Interviewer: The target is the regulatory protein RecX from Saccharobesus litoralis: MGRTISHPQQYNTKLNNQINDSGSGENENSLETQKQIEKKARHYLTFLLARRDYSQVEIKRKFYSQGYSSQLCEQLLSEFIDKGYQSDSRFTEVFVRNKISRGYGKNKIFAELQAHKISYAEFELCLAELEVDWFSQLLQLYEKRYGETGPDNVKDKQKISRYLMQKGFNQQEINQLWRELA

The starting design is a 63-residue minibinder: QSNYKTPEDIKAAKELLRNAILDIAEFLGQDLEAVRERLADMSVPELKQAFSEAMRELEEALQ

Here is the predicted structure of the unmutated complex.
Amino acid sequence: MGRTISHPQQYNTKLNNQINDSGSGENENSLETQKQIEKKARHYLTFLLARRDYSQVEIKRKFYSQGYSSQLCEQLLSEFIDKGYQSDSRFTEVFVRNKISRGYGKNKIFAELQAHKISYAEFELCLAELEVDWFSQLLQLYEKRYGETGPDNVKDKQKISRYLMQKGFNQQEINQLWRELA
Amino acid sequence: QSNYKTPEDIKAAKELLRNAILDIAEFLGQDLEAVRERLADMSVPELKQAFSEAMRELEEALQ
């Protein structure tokens, strides 16, 4: 149930092989209907991936919401993976870059990647390629929200630490931040 | 932007974008040979722009 959308004129040529079934309209209509379903599904997947990278989890969810069978989804997805049109690795890099730009730390980003079934090993490989400076990210987040001056008292320091941990930074990074702002 | 770090990724991205644009062109009744020729030398960013334009044309035709 899968084929490329880029060659729709080829459908008329392929219908030749059904003439030998003695003009059974139900058999010809059923095969043509299956070919039309595959064409629409391939078109849908092509347009999704032409706009941006998607995770396999996202694609499966979208296919099911459109009413396509799991068998058709797995068939097309396997083909698109083999051709390099879909890649969880590329999805992960785009996802990580976007979250970093929004001020998220490492722990929060991986927690969200787990919903896409991205392994920790894949995440670490992505981070190695990006060469992320997590302390620089933490400092930028702090300065944007609080300015260049550290908190004046322990109560505020604890409150801000909780917020920064919620953003995905660990306590060691936060303690280093307090030392730099002292 | 760029998840297309290898020549293989760049080739795949170009193929996918060309396929998407040609599918729209066929729906719109355009000359597919002329469209293929226009797309042949485009970079990935140029193909992304061409795809955005093709989608706008498709949306207008469906109104």

Where does it sit?

Designer: On a mostly helical surface. The binder's first and third helices cover target H43, T46, F47, L49, A50, R51 and Y85, while its N-terminal region meets target R90, E93 and R97. All structures and binding changes here are computed predictions, not measurements.

Interviewer: The starting design is our reference. Does changing binder K to Y at position 5 and D to Y at position 23 sacrifice predicted strength?

Designer: K5, in the opening loop, forms a salt bridge with target E93 near the like-charged R97. D23, in helix 1, rests against target H43. Yes, much predicted strength is sacrificed, and both edits are dropped. The candidate cannot be placed reliably, so its contacts offer no explanation and neither edit can be singled out.

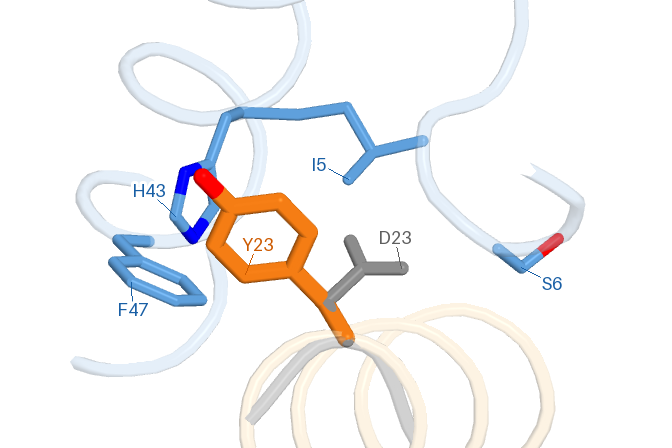
D to Y at position 23, overlaid on the earlier pose, with the old side chain gray, the new one orange and target I5, S6, H43 and F47 blue. Dashes in these pictures mark polar contacts in a single prediction; the text goes by what most predictions agree on, which may be fewer bonds.

Interviewer: Is modelled complex formation favoured or disfavoured by M to Y at position 55?

Designer: M55, in helix 3, only grazes target F47 and R51. Formation is predicted to be favoured, and this becomes the reference. Y55 packs against F47, probably because its ring offers that aromatic side chain a broader surface.

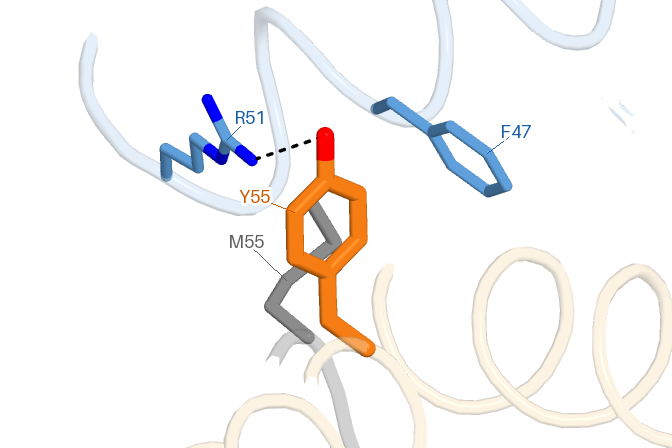
M to Y at position 55, beside target F47 and R51.

Interviewer: Which way does predicted affinity move with K to R at position 5 and L to W at position 17?

Designer: K5 here pairs with target E93 and E129, and L17, in helix 1, touches target A50. Predicted affinity moves downward, so neither edit stays. R5 keeps both salt bridges, while W17 contacts A50 and hydrogen-bonds to its backbone. Those contacts don't explain the decline.

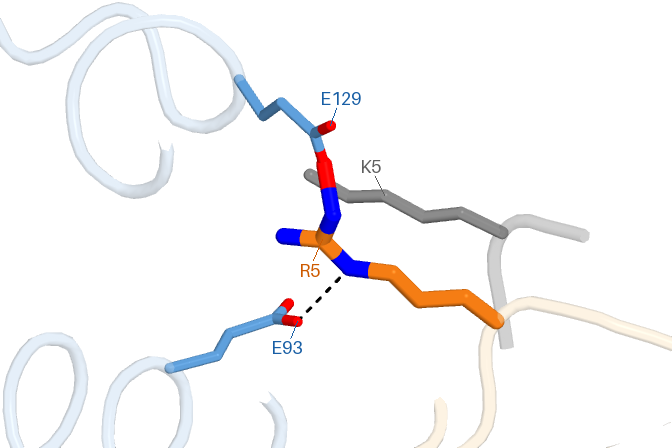
K to R at position 5, with target E93 and E129.

Interviewer: Does F to M at position 27 strengthen the modelled hold?

Designer: F27, in helix 1, has no consistent target partner. No, predicted binding stays roughly where it was, and the reference stands. M27 reaches target K39 and H43 in a shifted pose. Binder D23 gains a salt bridge to K39, but binder L16 and L17 leave target L49 and A50, so gains and losses may cancel.

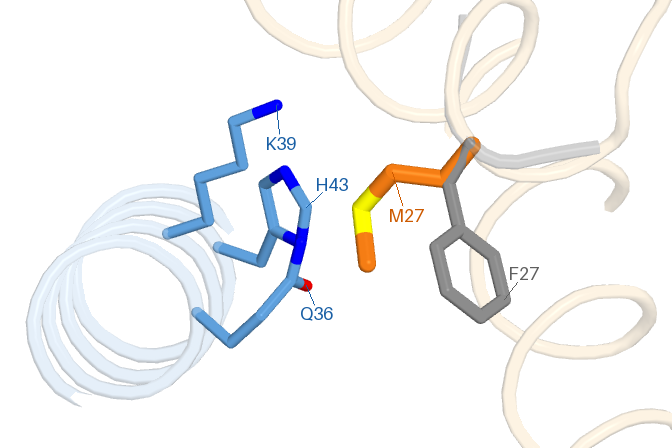
F to M at position 27 near target Q36, K39 and H43, with the old binder overlaid on the new pose.

Interviewer: Should F to Y at position 51 go into affinity maturation?

Designer: F51, in helix 3, lies against target F47, A50 and R51. No, the edit is predicted to undermine binding. Y51 keeps A50 and R51 but loses F47. Its added hydroxyl may be poorly accommodated in this largely nonpolar spot.

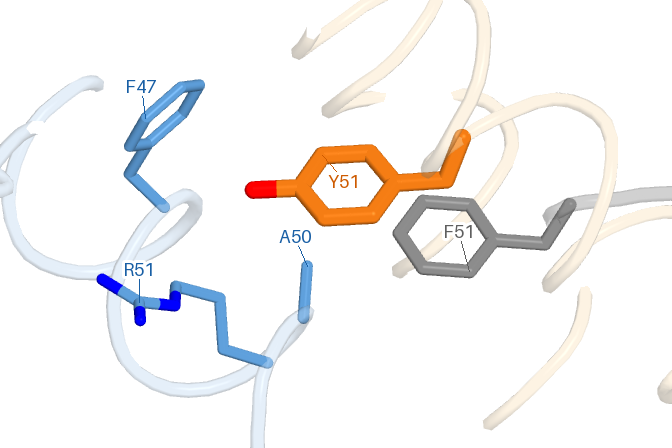
F to Y at position 51, with target F47, A50 and R51.

Interviewer: Characterise the effect of E to K at position 60.

Designer: E60, in helix 3, makes no lasting target contact. The effect is neutral: computed binding is essentially unaltered, and E60 stays. The lysine finds no partner either, which is probably why reversing the charge matters little.

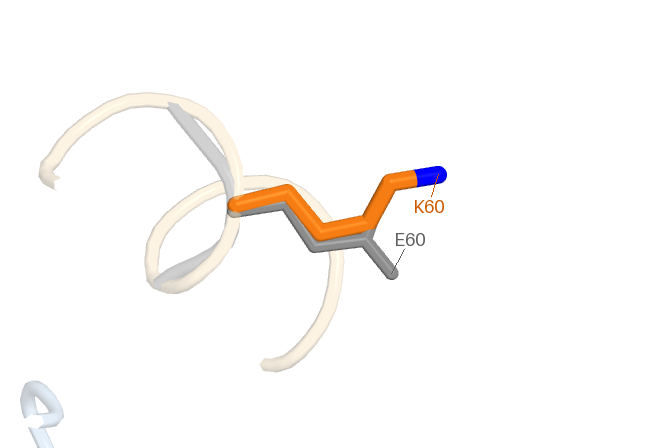
E to K at position 60, with the old binder overlaid on the new pose and no target residue close enough to draw.

Interviewer: Does L to Y at position 58 sacrifice predicted strength?

Designer: L58, in helix 3, touches target I5 and F47. No, predicted strength improves, making this the reference. Yet Y58 has no stable target contact in this model. The pose shifts and binder K5 gains packing against target E93, so the benefit may be indirect.

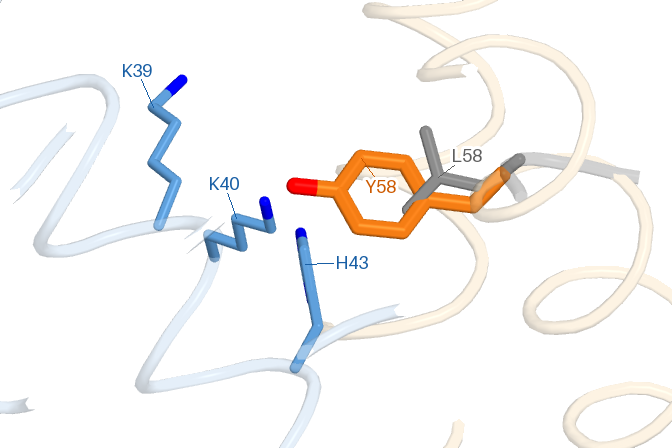
L to Y at position 58 near target K39, K40 and H43, with the old binder overlaid on the new pose.

Interviewer: Does the model favour or disfavour the complex with A to V at position 20?

Designer: A20, in helix 1, now just brushes target T46. The complex is disfavoured in the prediction, so alanine stays. V20 contacts target T46, F47 and A50, while binder K5 loses its packing on E93. More contact need not help: branched valine may crowd the interface, and it suits helices less well than alanine.

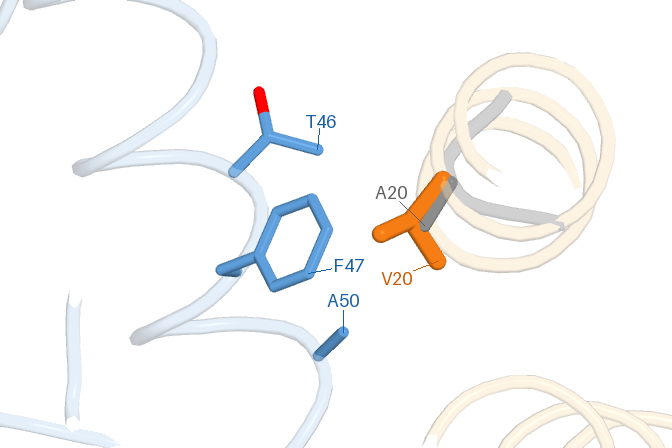
A to V at position 20 near target T46, F47 and A50, with the old binder overlaid on the new pose.

Interviewer: Where does computed affinity go with L to D at position 62?

Designer: L62, at the end of helix 3, has no regular partner in this reference. Computed affinity stays about level, and the edit is left behind. The pose moves, but D62 also remains unengaged, suggesting little depends on this position.

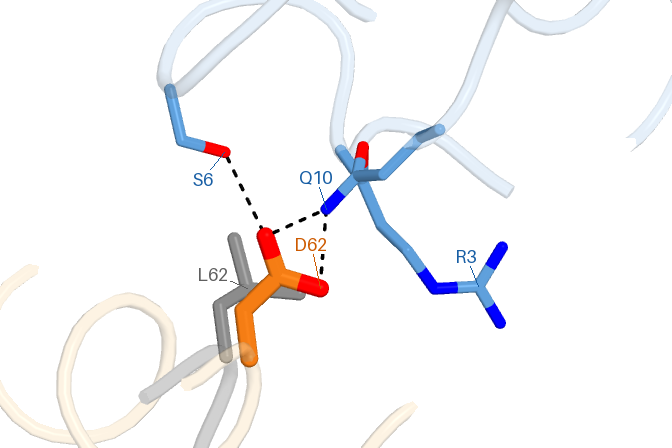
L to D at position 62 near target R3, S6 and Q10, with the old binder overlaid on the new pose.

Interviewer: Does F to V at position 51 strengthen the predicted grip?

Designer: F51 currently sits against target F47 and A50. No, predicted binding hardly changes, so F51 remains. V51 only skims A50, the pose shifts, and binder N3 reaches target R90. Since valine also gives up F47, losing that contact seems insufficient to explain the tyrosine result.

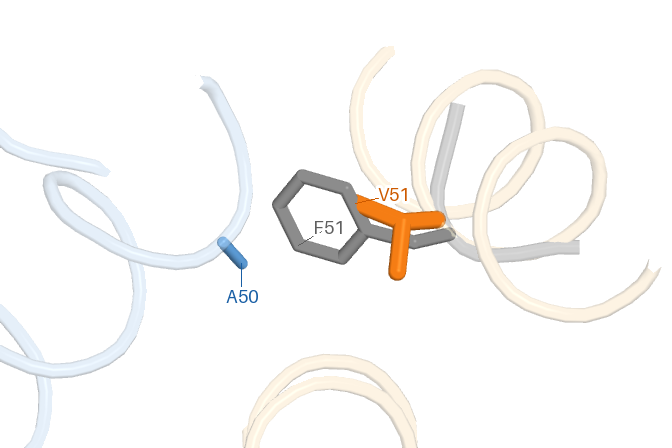
F to V at position 51 near target A50, with the old binder overlaid on the new pose.

Interviewer: Does E to D at position 15 belong in affinity maturation?

Designer: E15, in helix 1, packs against target Y85 and hydrogen-bonds to it. The edit is optional, since modelled binding seems unaffected, and it isn't carried forward. The shorter D15 keeps the packing in a shifted pose but loses the hydrogen bond, which therefore looks dispensable.

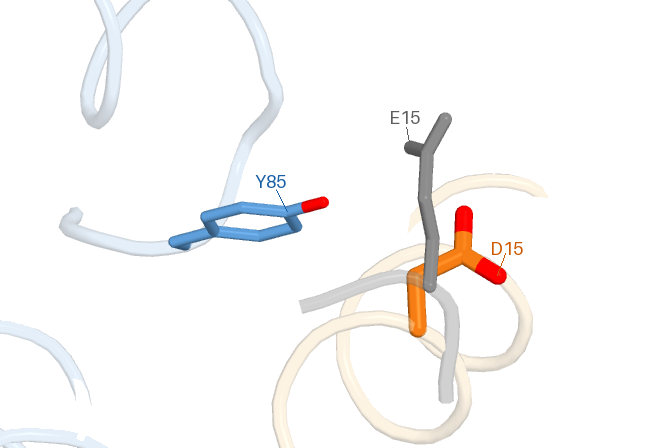
E to D at position 15, beside target Y85.

Interviewer: Characterise D to E at position 9 together with L to F at position 17.

Designer: Both are in helix 1, where D9 forms a salt bridge with target R90 and L17 touches target A50. The pair is favourable: predicted binding improves, giving a new reference. E9 keeps the bridge, and F17 covers target T46 as well as A50. Binder D23 and K48 also gain packing against target K39 and A50, respectively. A longer acid and a broader ring may both fit better, but neither edit can be credited alone.

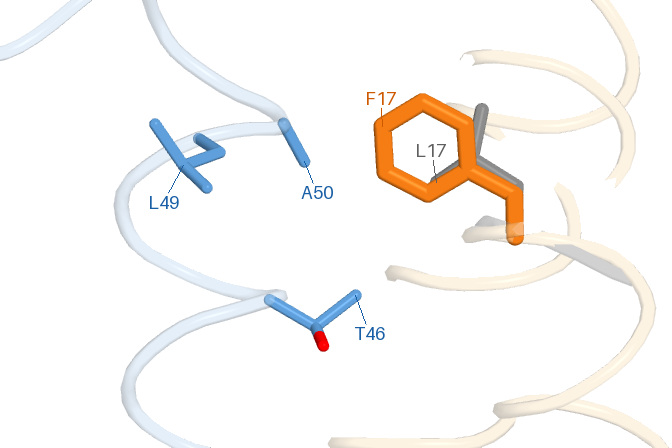
L to F at position 17, with target T46, L49 and A50.

Interviewer: Does E to I at position 15 sacrifice modelled strength?

Designer: E15 still has its packing and hydrogen bond with target Y85. No, modelled strength is about preserved, and the reference is unchanged. I15 makes only glancing contact with Y85, again suggesting that this position contributes little.

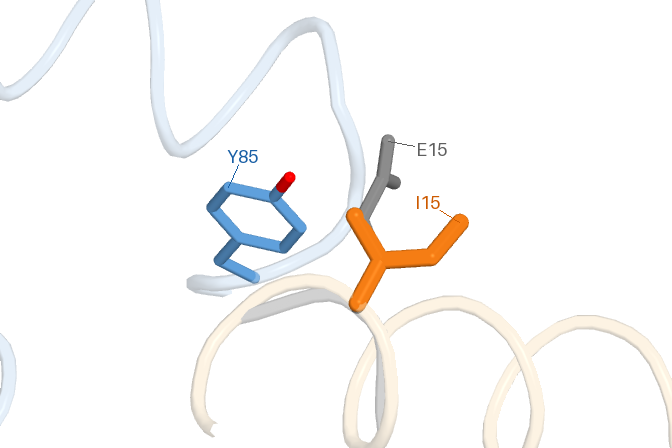
E to I at position 15, beside target Y85.

Interviewer: Is predicted complex formation favoured by L to F at position 16 with Y to H at position 58?

Designer: L16, in helix 1, nestles among target T46, F80 and Y85, and Y58 now lies against target K40 and H43. Formation is predicted to be disfavoured, and both edits are dropped. F16 trades F80 for target L49 and A50, while H58 moves to target F47. Binder Y55 gains a hydrogen bond to target R51, but binder N3 and E9 lose their bonds to target D53 and R90. Either edit might cause this repositioning, which seems to loosen the N-terminal contacts.

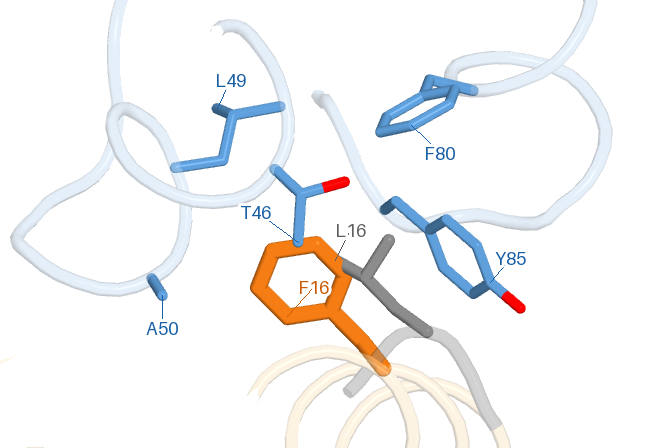
L to F at position 16, with target T46, L49, A50, F80 and Y85.

Interviewer: Which direction does expected affinity take with E to D at position 15 and D to W at position 23?

Designer: E15 hydrogen-bonds to target Y85, while D23 has a salt bridge to target K39 and a hydrogen bond to target H43. Expected affinity moves downward, so the reference holds. D15 still touches Y85, and W23 lies against target R42 and H43 without either polar bond. The pose shifts, again breaking the links to target D53 and R90. Tryptophan is the likelier cause, since D15 alone is neutral in an earlier reference.

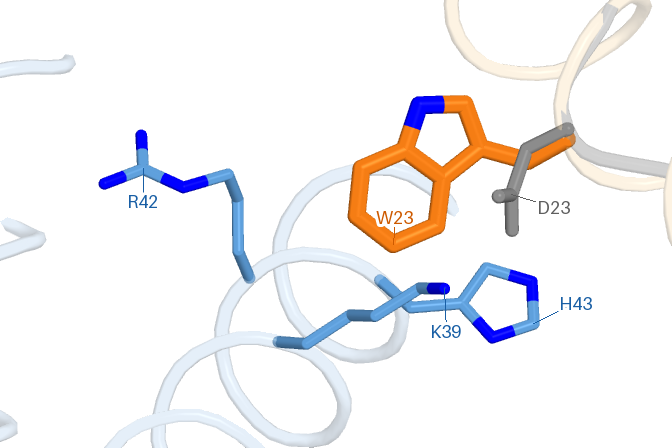
D to W at position 23 near target K39, R42 and H43, with the old binder overlaid on the new pose.

Interviewer: Which design comes out best overall?

Designer: The one carrying E9, F17, Y55 and Y58. Its interface is confidently modelled, and its predicted binding is far better than the starting design's: QSNYKTPEEIKAAKELFRNAILDIAEFLGQDLEAVRERLADMSVPELKQAFSEAYREYEEALQ

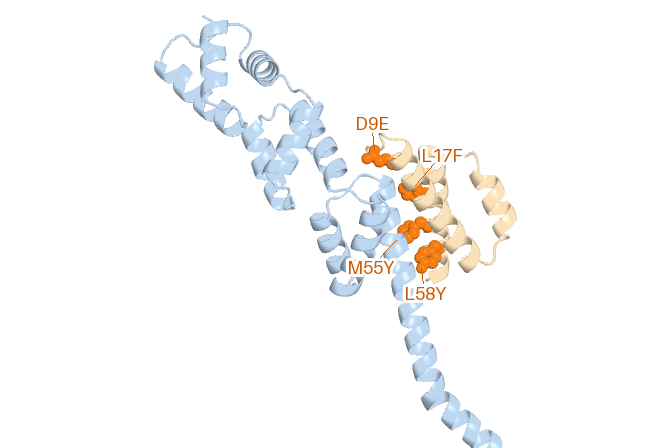
The final complex, with the target pale blue, the binder pale orange and side chains that differ from the start as orange spheres.

Interviewer: What does this target want from a binder?

Designer: The predictions favour aromatic side chains along the target helix running from K40 to A50. Binder Y55, against target H43, Y44 and F47, and binder Y58, against target K40 and H43, each help as single edits. Binder F17 over target T46 and A50, and binder E9 opposite target R90, are supported only as a pair.

They also favour keeping a small alanine at binder position 20. With less certainty, because the evidence comes from paired edits, they favour leucine at 16, lysine at 5 facing target E93, and aspartate at 23 facing target K39 and H43. Binder position 51 appears to prefer a nonpolar side chain, while 15, 27, 60 and 62 tolerate the replacements tried. The predictions argue against valine at 20, tyrosine at 51 and, more tentatively, bulky aromatics at 23.